A phenylalanine on a beta strand, with tyrosine, methionine and threonine side chains around it, marked the site examined on glucosamine--fructose-6-phosphate aminotransferase from Gammaproteobacteria. The binder was a 64-residue miniprotein that met the site with two helices.

Target sequence, possibly a single domain of the enzyme: MILSRSLKAFGSEGFAQVLKEEVSGLGSGVLPLQQGLRTGSNSLDGGLEIMVLRSKEAPAILRVRIGIFYQSIVAGCACADDPTPVNENTEYCEVDVEIDRRDGRARFNLVDDGSSENSEA

Starting binder: NLMMMELRRLRMKYYEVMPYARRRVERSNGGDEKKTEAIMAKISEFAMKFLGKRYLRIVKKYNQ

Predicted starting complex, target first:
Amino acid sequence: MILSRSLKAFGSEGFAQVLKEEVSGLGSGVLPLQQGLRTGSNSLDGGLEIMVLRSKEAPAILRVRIGIFYQSIVAGCACADDPTPVNENTEYCEVDVEIDRRDGRARFNLVDDGSSENSEA
Amino acid sequence: NLMMMELRRLRMKYYEVMPYARRRVERSNGGDEKKTEAIMAKISEFAMKFLGKRYLRIVKKYNQ
């Protein structure tokens, strides 16, 4: 996967917007949204909100951490009973984007944080 | 009122996701509260944009 526009824009004021636009076009085929689910069982590709949390320059790689708000649903037997309403959930995950400084080849790695233990009754 | 139920449900999803987002940011910054708060301010802005788009979609759905 090549993020040549984002690589070219690195260091400029427009970097975050360029990265957001380029990555938003990739969808679940590249972004690990399904793996990042916390609440739902199926991620939805539309309506992502992507933000650059930080970036770090290294000799061979640009490392960019992004936060992603997206939606999910709980897949069930929707055909069993009731057409709707869709219970869309709000999801958040973080992804490390590693961009090769020579050619713009990018890797997307889900940042794993383990399960939440804060929802005690 | 189905519209109000959906809007309330959307708000509840925000309350569920933001503590998780905060924990992720804290872990990434070694527990530094100042860095965490600065980043969470940005995340909150994006969350409100995300939720606002969804609120409008719901309102439009029920006003047609």

All structures and binding outcomes here were computed, not measured. Each step made one mutation in the parent, the best design up to that point.

The first step, A21Y, replaced a helix 1 alanine that rested against target Y92. Predicted recognition of the target was far poorer. The variant could not be placed with confidence, which suggests there was no room for a ring where a methyl group had sat.

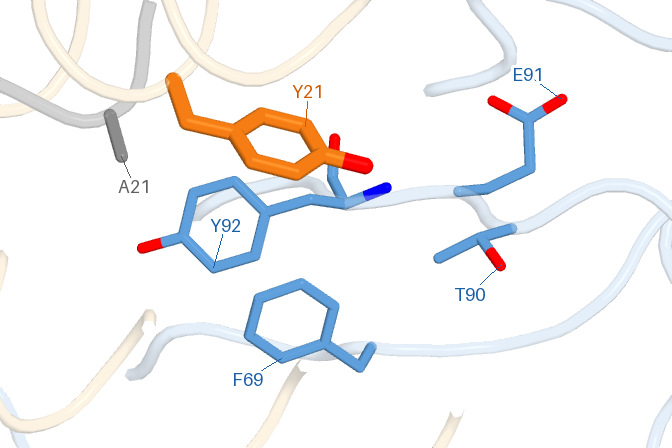
Binder A21Y, with the old side chain in gray, the new in orange, and target F69, T90, E91 and Y92 in blue. Each close-up shows one of several predicted models, with close polar atoms joined by dashes; the description keeps to bonds found in a majority of the models.

L10F enlarged a helix 1 leucine that only grazed target T90. This variant was predicted to bind less tightly than the parent. No reliable complex emerged, so crowding by the phenyl ring is only a possible explanation.

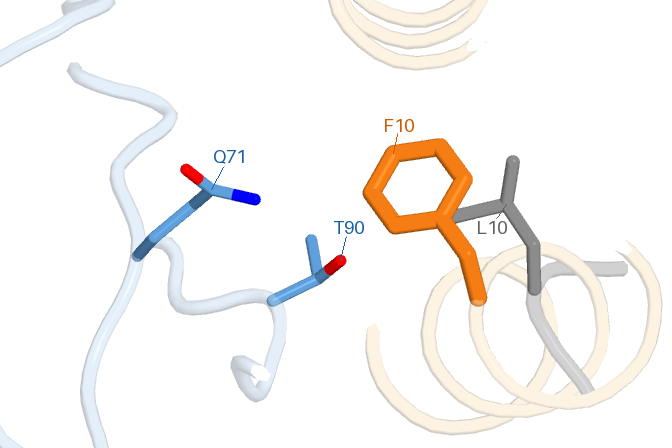
Binder L10F with target Q71 and T90.

R9Q replaced a helix 1 arginine that lay against target N87 and hydrogen-bonded to it. Computed affinity stayed about where it was, and the mutation was not kept. The glutamine hardly reached N87, while binder R27 gained a hydrogen bond to the backbone of target G114. Either the lost bond mattered little or the new one offset it.

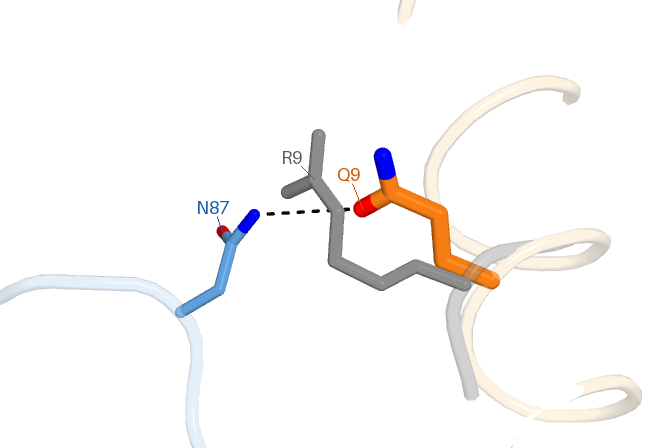
Binder R9Q beside target N87.

K13Q changed a helix 1 lysine that touched and hydrogen-bonded to target N89. The variant performed better in the prediction and became the parent. The glutamine lay against target N89 and T90, hydrogen-bonding to T90 and the E88 backbone. An amide can both donate and accept hydrogen bonds, and these probably outweighed the contacts lost between binder V17 and target E91 and Y92, and between binder M18 and target F69.

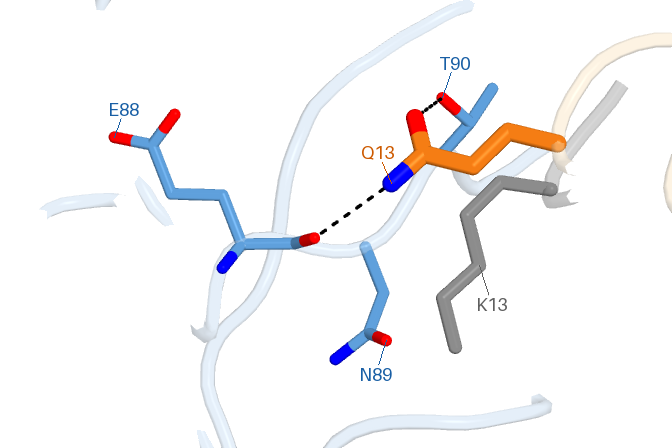
Binder K13Q with target E88, N89 and T90.

I39E put an acid in place of a helix 2 isoleucine that just brushed target L53. The binder was expected to grip about as tightly as the parent, which stayed in place. The glutamate packed against L53 and formed a salt bridge with target R54, a gain perhaps cancelled by the cost of stripping water from the charges.

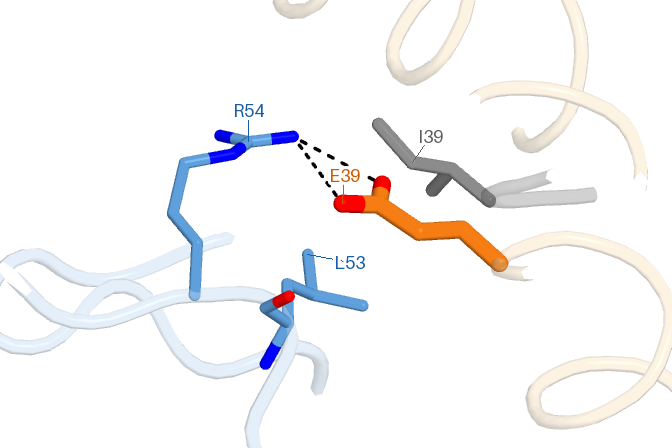
Binder I39E with target L53 and R54.

V17E replaced a helix 1 valine seated on target F69 and T90. Modelled binding deteriorated sharply. No convincing bound arrangement was found, plausibly because a carboxylate is poorly accommodated against a largely nonpolar patch.

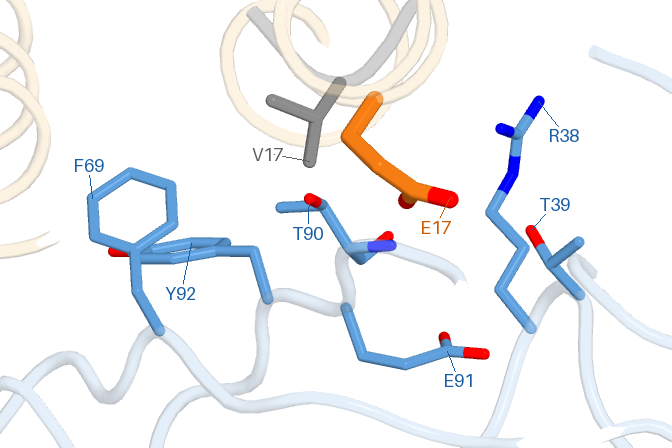
Binder V17E laid onto the parent's pose, with target R38, F69, T90 and Y92 among the residues drawn.

S28K lengthened a helix 1 serine that hydrogen-bonded to target R65. Predicted recognition was intact but no better, so the serine stayed. The lysine only skimmed target R65, E94 and V111, suggesting that the original hydrogen bond contributed little.

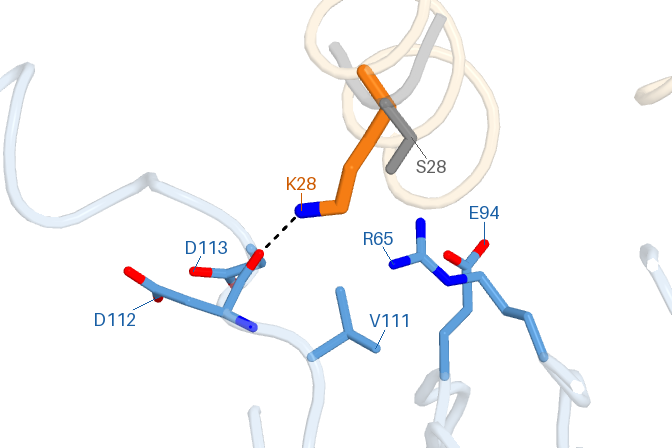
Binder S28K near target R65, E94 and V111 to D113.

V17Y put an aromatic ring in place of the binder valine on target F69 and T90. This variant was predicted to bind far less tightly than the parent, and it had no dependable placement. Taken with V17E, this suggests that the position needed a side chain both compact and nonpolar.

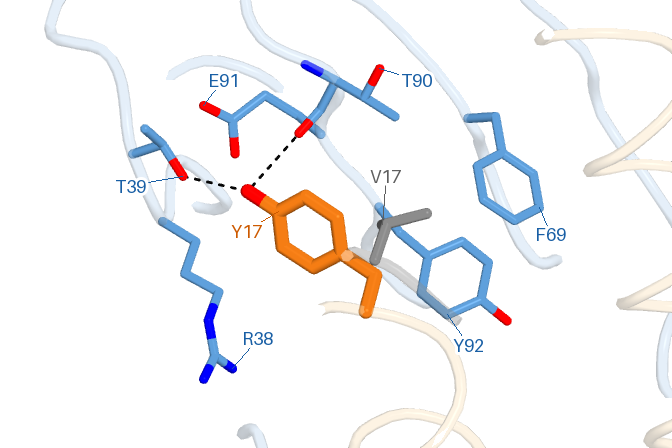
Binder V17Y with target R38, T39, F69 and T90 to Y92.

Q13L exchanged the binder glutamine that bonded to target T90 and the E88 backbone for a hydrocarbon of similar size. Computed affinity fell. The leucine touched only target N89, although binder R54 gained a hydrogen bond to target Q71. Both lysine and leucine trailed glutamine here, pointing to the amide's particular hydrogen bonds as its advantage.

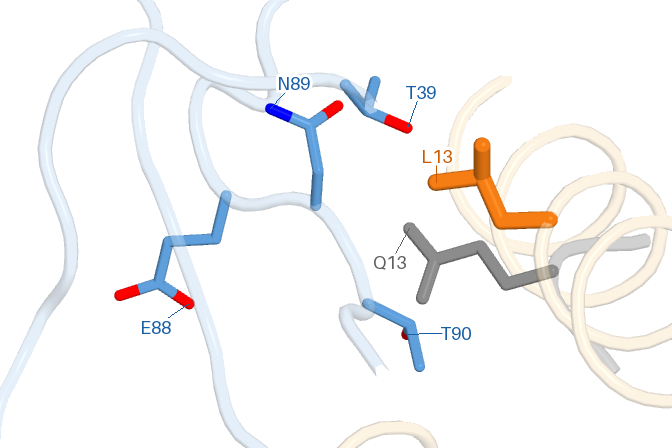
Binder Q13L with target T39, E88, N89 and T90.

F50M replaced a helix 2 phenylalanine that spread across target E49, F69, Y70, Q71 and T90. The variant was predicted to perform worse than the parent. Methionine reached only E49 and F69, and among other shifts binder Y20 lost a hydrogen bond to target D113. A thin, flexible chain probably could not cover the surface that the flat ring had.

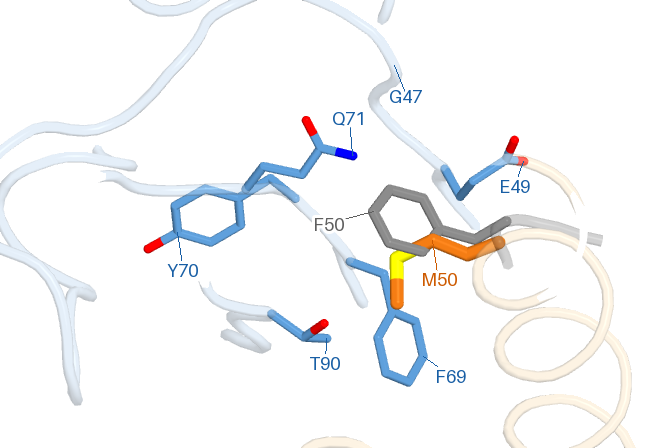
Binder F50M with target G47, E49, F69, Y70, Q71 and T90.

F46A cut back a helix 2 phenylalanine that lay on target E49, I50, M51 and F69. The binder was expected to grip far more tightly, and this variant, retaining K13Q, became the parent. The alanine still touched M51 and F69, while binder I39 settled against target L53 and binder R27 met target G114, hydrogen-bonding to its backbone. The ring, for all its contacts, may have propped the binder away from a closer fit.

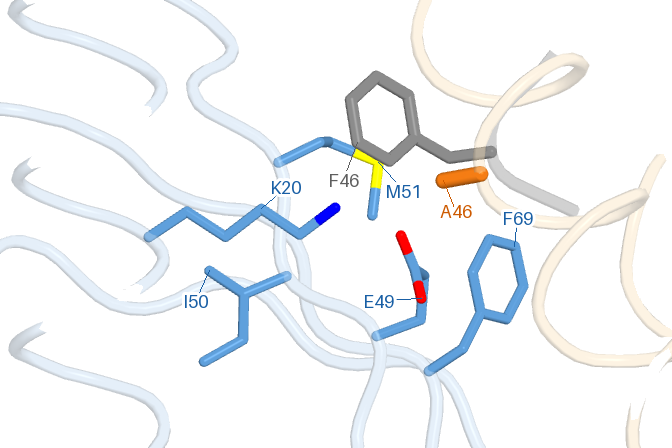
Binder F46A with target K20, E49, I50, M51 and F69.

N29E replaced a helix 1 asparagine that hydrogen-bonded to target R54. Modelled binding remained comparable, and the mutation was set aside. The glutamate formed a salt bridge with that arginine and some packing was added elsewhere, but binder R27 and S28 lost their hydrogen bonds to target G114 and R65. The gains and losses may have balanced.

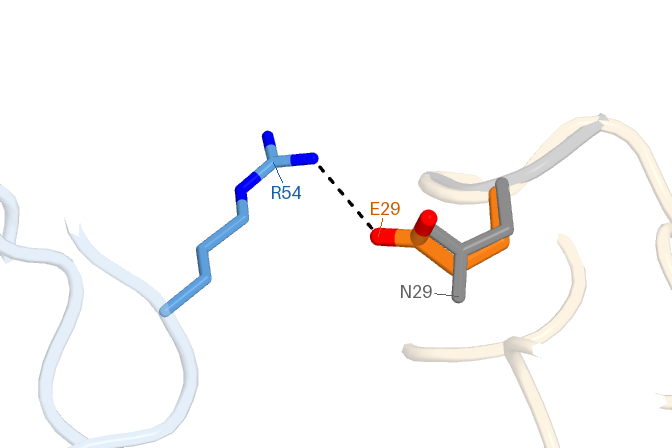
Binder N29E beside target R54.

I39E was tried again, now in the parent carrying F46A, where the isoleucine packed against target L53. Predicted recognition was better, and the mutation was carried forward. The glutamate kept that contact and paired with target R54. Binder S28 also moved its hydrogen bond from target R65 to target R54, and binder K42 bonded to the target's L53 backbone. The same salt bridge had brought no benefit earlier, so the altered seating after F46A probably allowed this wider network to form.

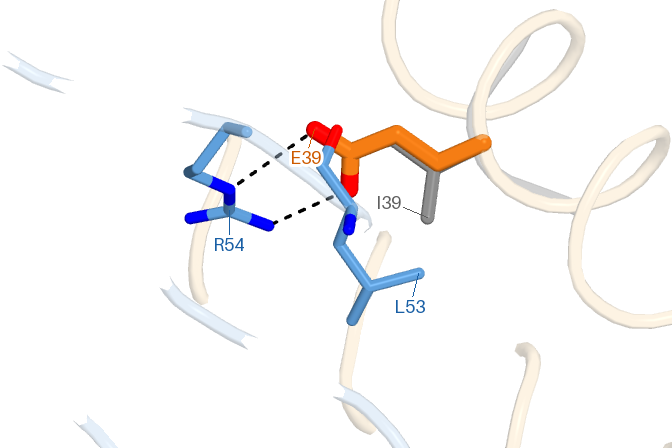
Binder I39E, again with target L53 and R54.

R24W replaced a helix 1 arginine that ran along target Y92, E94 and D113 and hydrogen-bonded to the V111 backbone. This variant was predicted to bind far less tightly than the parent. Tryptophan covered target Y92 to E94 and V111 to D113 but made no such bond, and binder S28, E39 and F50 each lost contact elsewhere. Broader packing apparently could not replace a positively charged hydrogen-bond donor on this acidic patch.

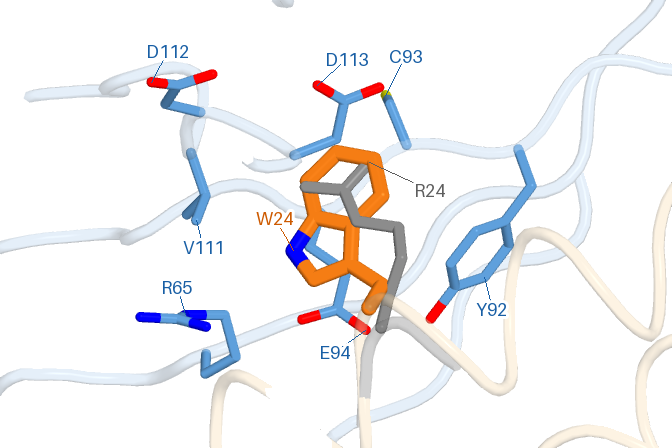
Binder R24W with target R65, Y92 to E94 and V111 to D113.

E16D shortened a helix 1 glutamate in marginal contact with target R38. Computed affinity was essentially unchanged, and the parent was retained. The aspartate formed a salt bridge with R38; the contacts do not explain why this brought no gain.

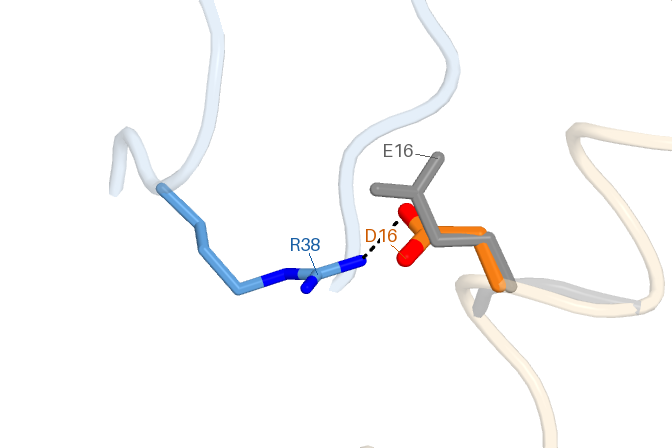
Binder E16D beside target R38.

R57K changed a helix 2 arginine that lightly touched target Q71 and E88. The variant performed on par with the parent in the prediction and was not adopted. The lysine made no lasting contact with the target, consistent with a peripheral position that contributed little.

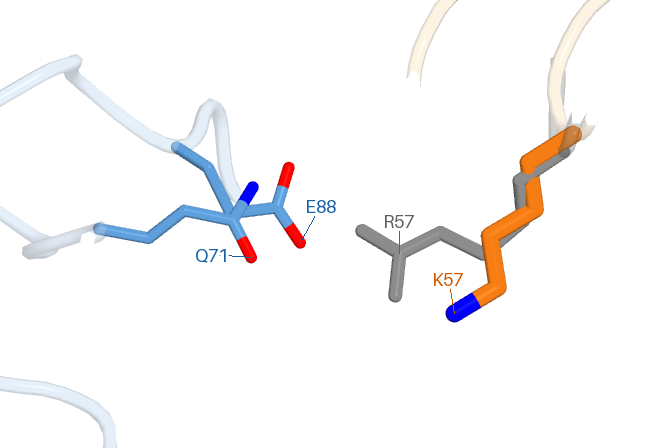
Binder R57K with target Q71 and E88.

The best design overall carried K13Q, F46A and I39E. It was predicted to bind far better than the starting binder, with a confidently modelled interface.

Final binder: NLMMMELRRLRMQYYEVMPYARRRVERSNGGDEKKTEAEMAKISEAAMKFLGKRYLRIVKKYNQ

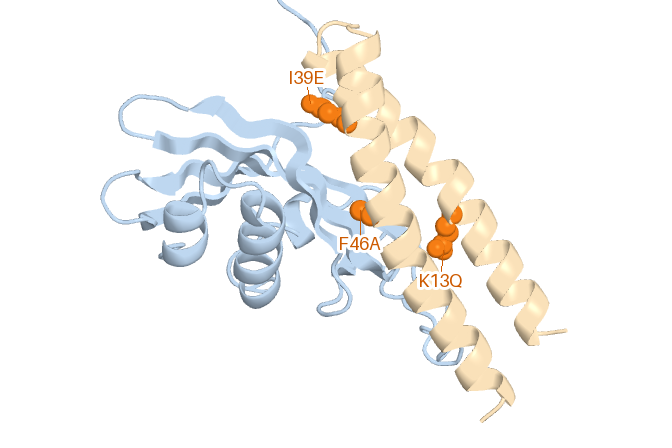
The final complex, with the target in pale blue, the binder in pale orange, and the binder side chains changed by K13Q, I39E and F46A as orange spheres.

The predictions favored a closely fitted nonpolar core around target F69, M51 and Y92. On the binder, that meant a compact valine at 17, alanines at 21 and 46, and a broad aromatic ring at 50, with the untested I43 and A47 also resting on target F69. Around the core they favored specific polar partners: glutamine at 13 for target T90 and the E88 backbone, arginine at 24 for the target's V111 backbone and nearby acids, and, once position 46 was small, glutamate at 39 for target R54.

They disfavored larger rings at binder positions 10, 17, 21 and 24, phenylalanine at 46, an acid at 17, leucine at 13 and loss of the ring at 50. The polar exchanges tried at 9, 16, 28, 29 and 57 made little difference. An added salt bridge or a wider contact patch did not by itself ensure better predicted binding, which seemed to depend on how well the two helices could settle onto the target's strands.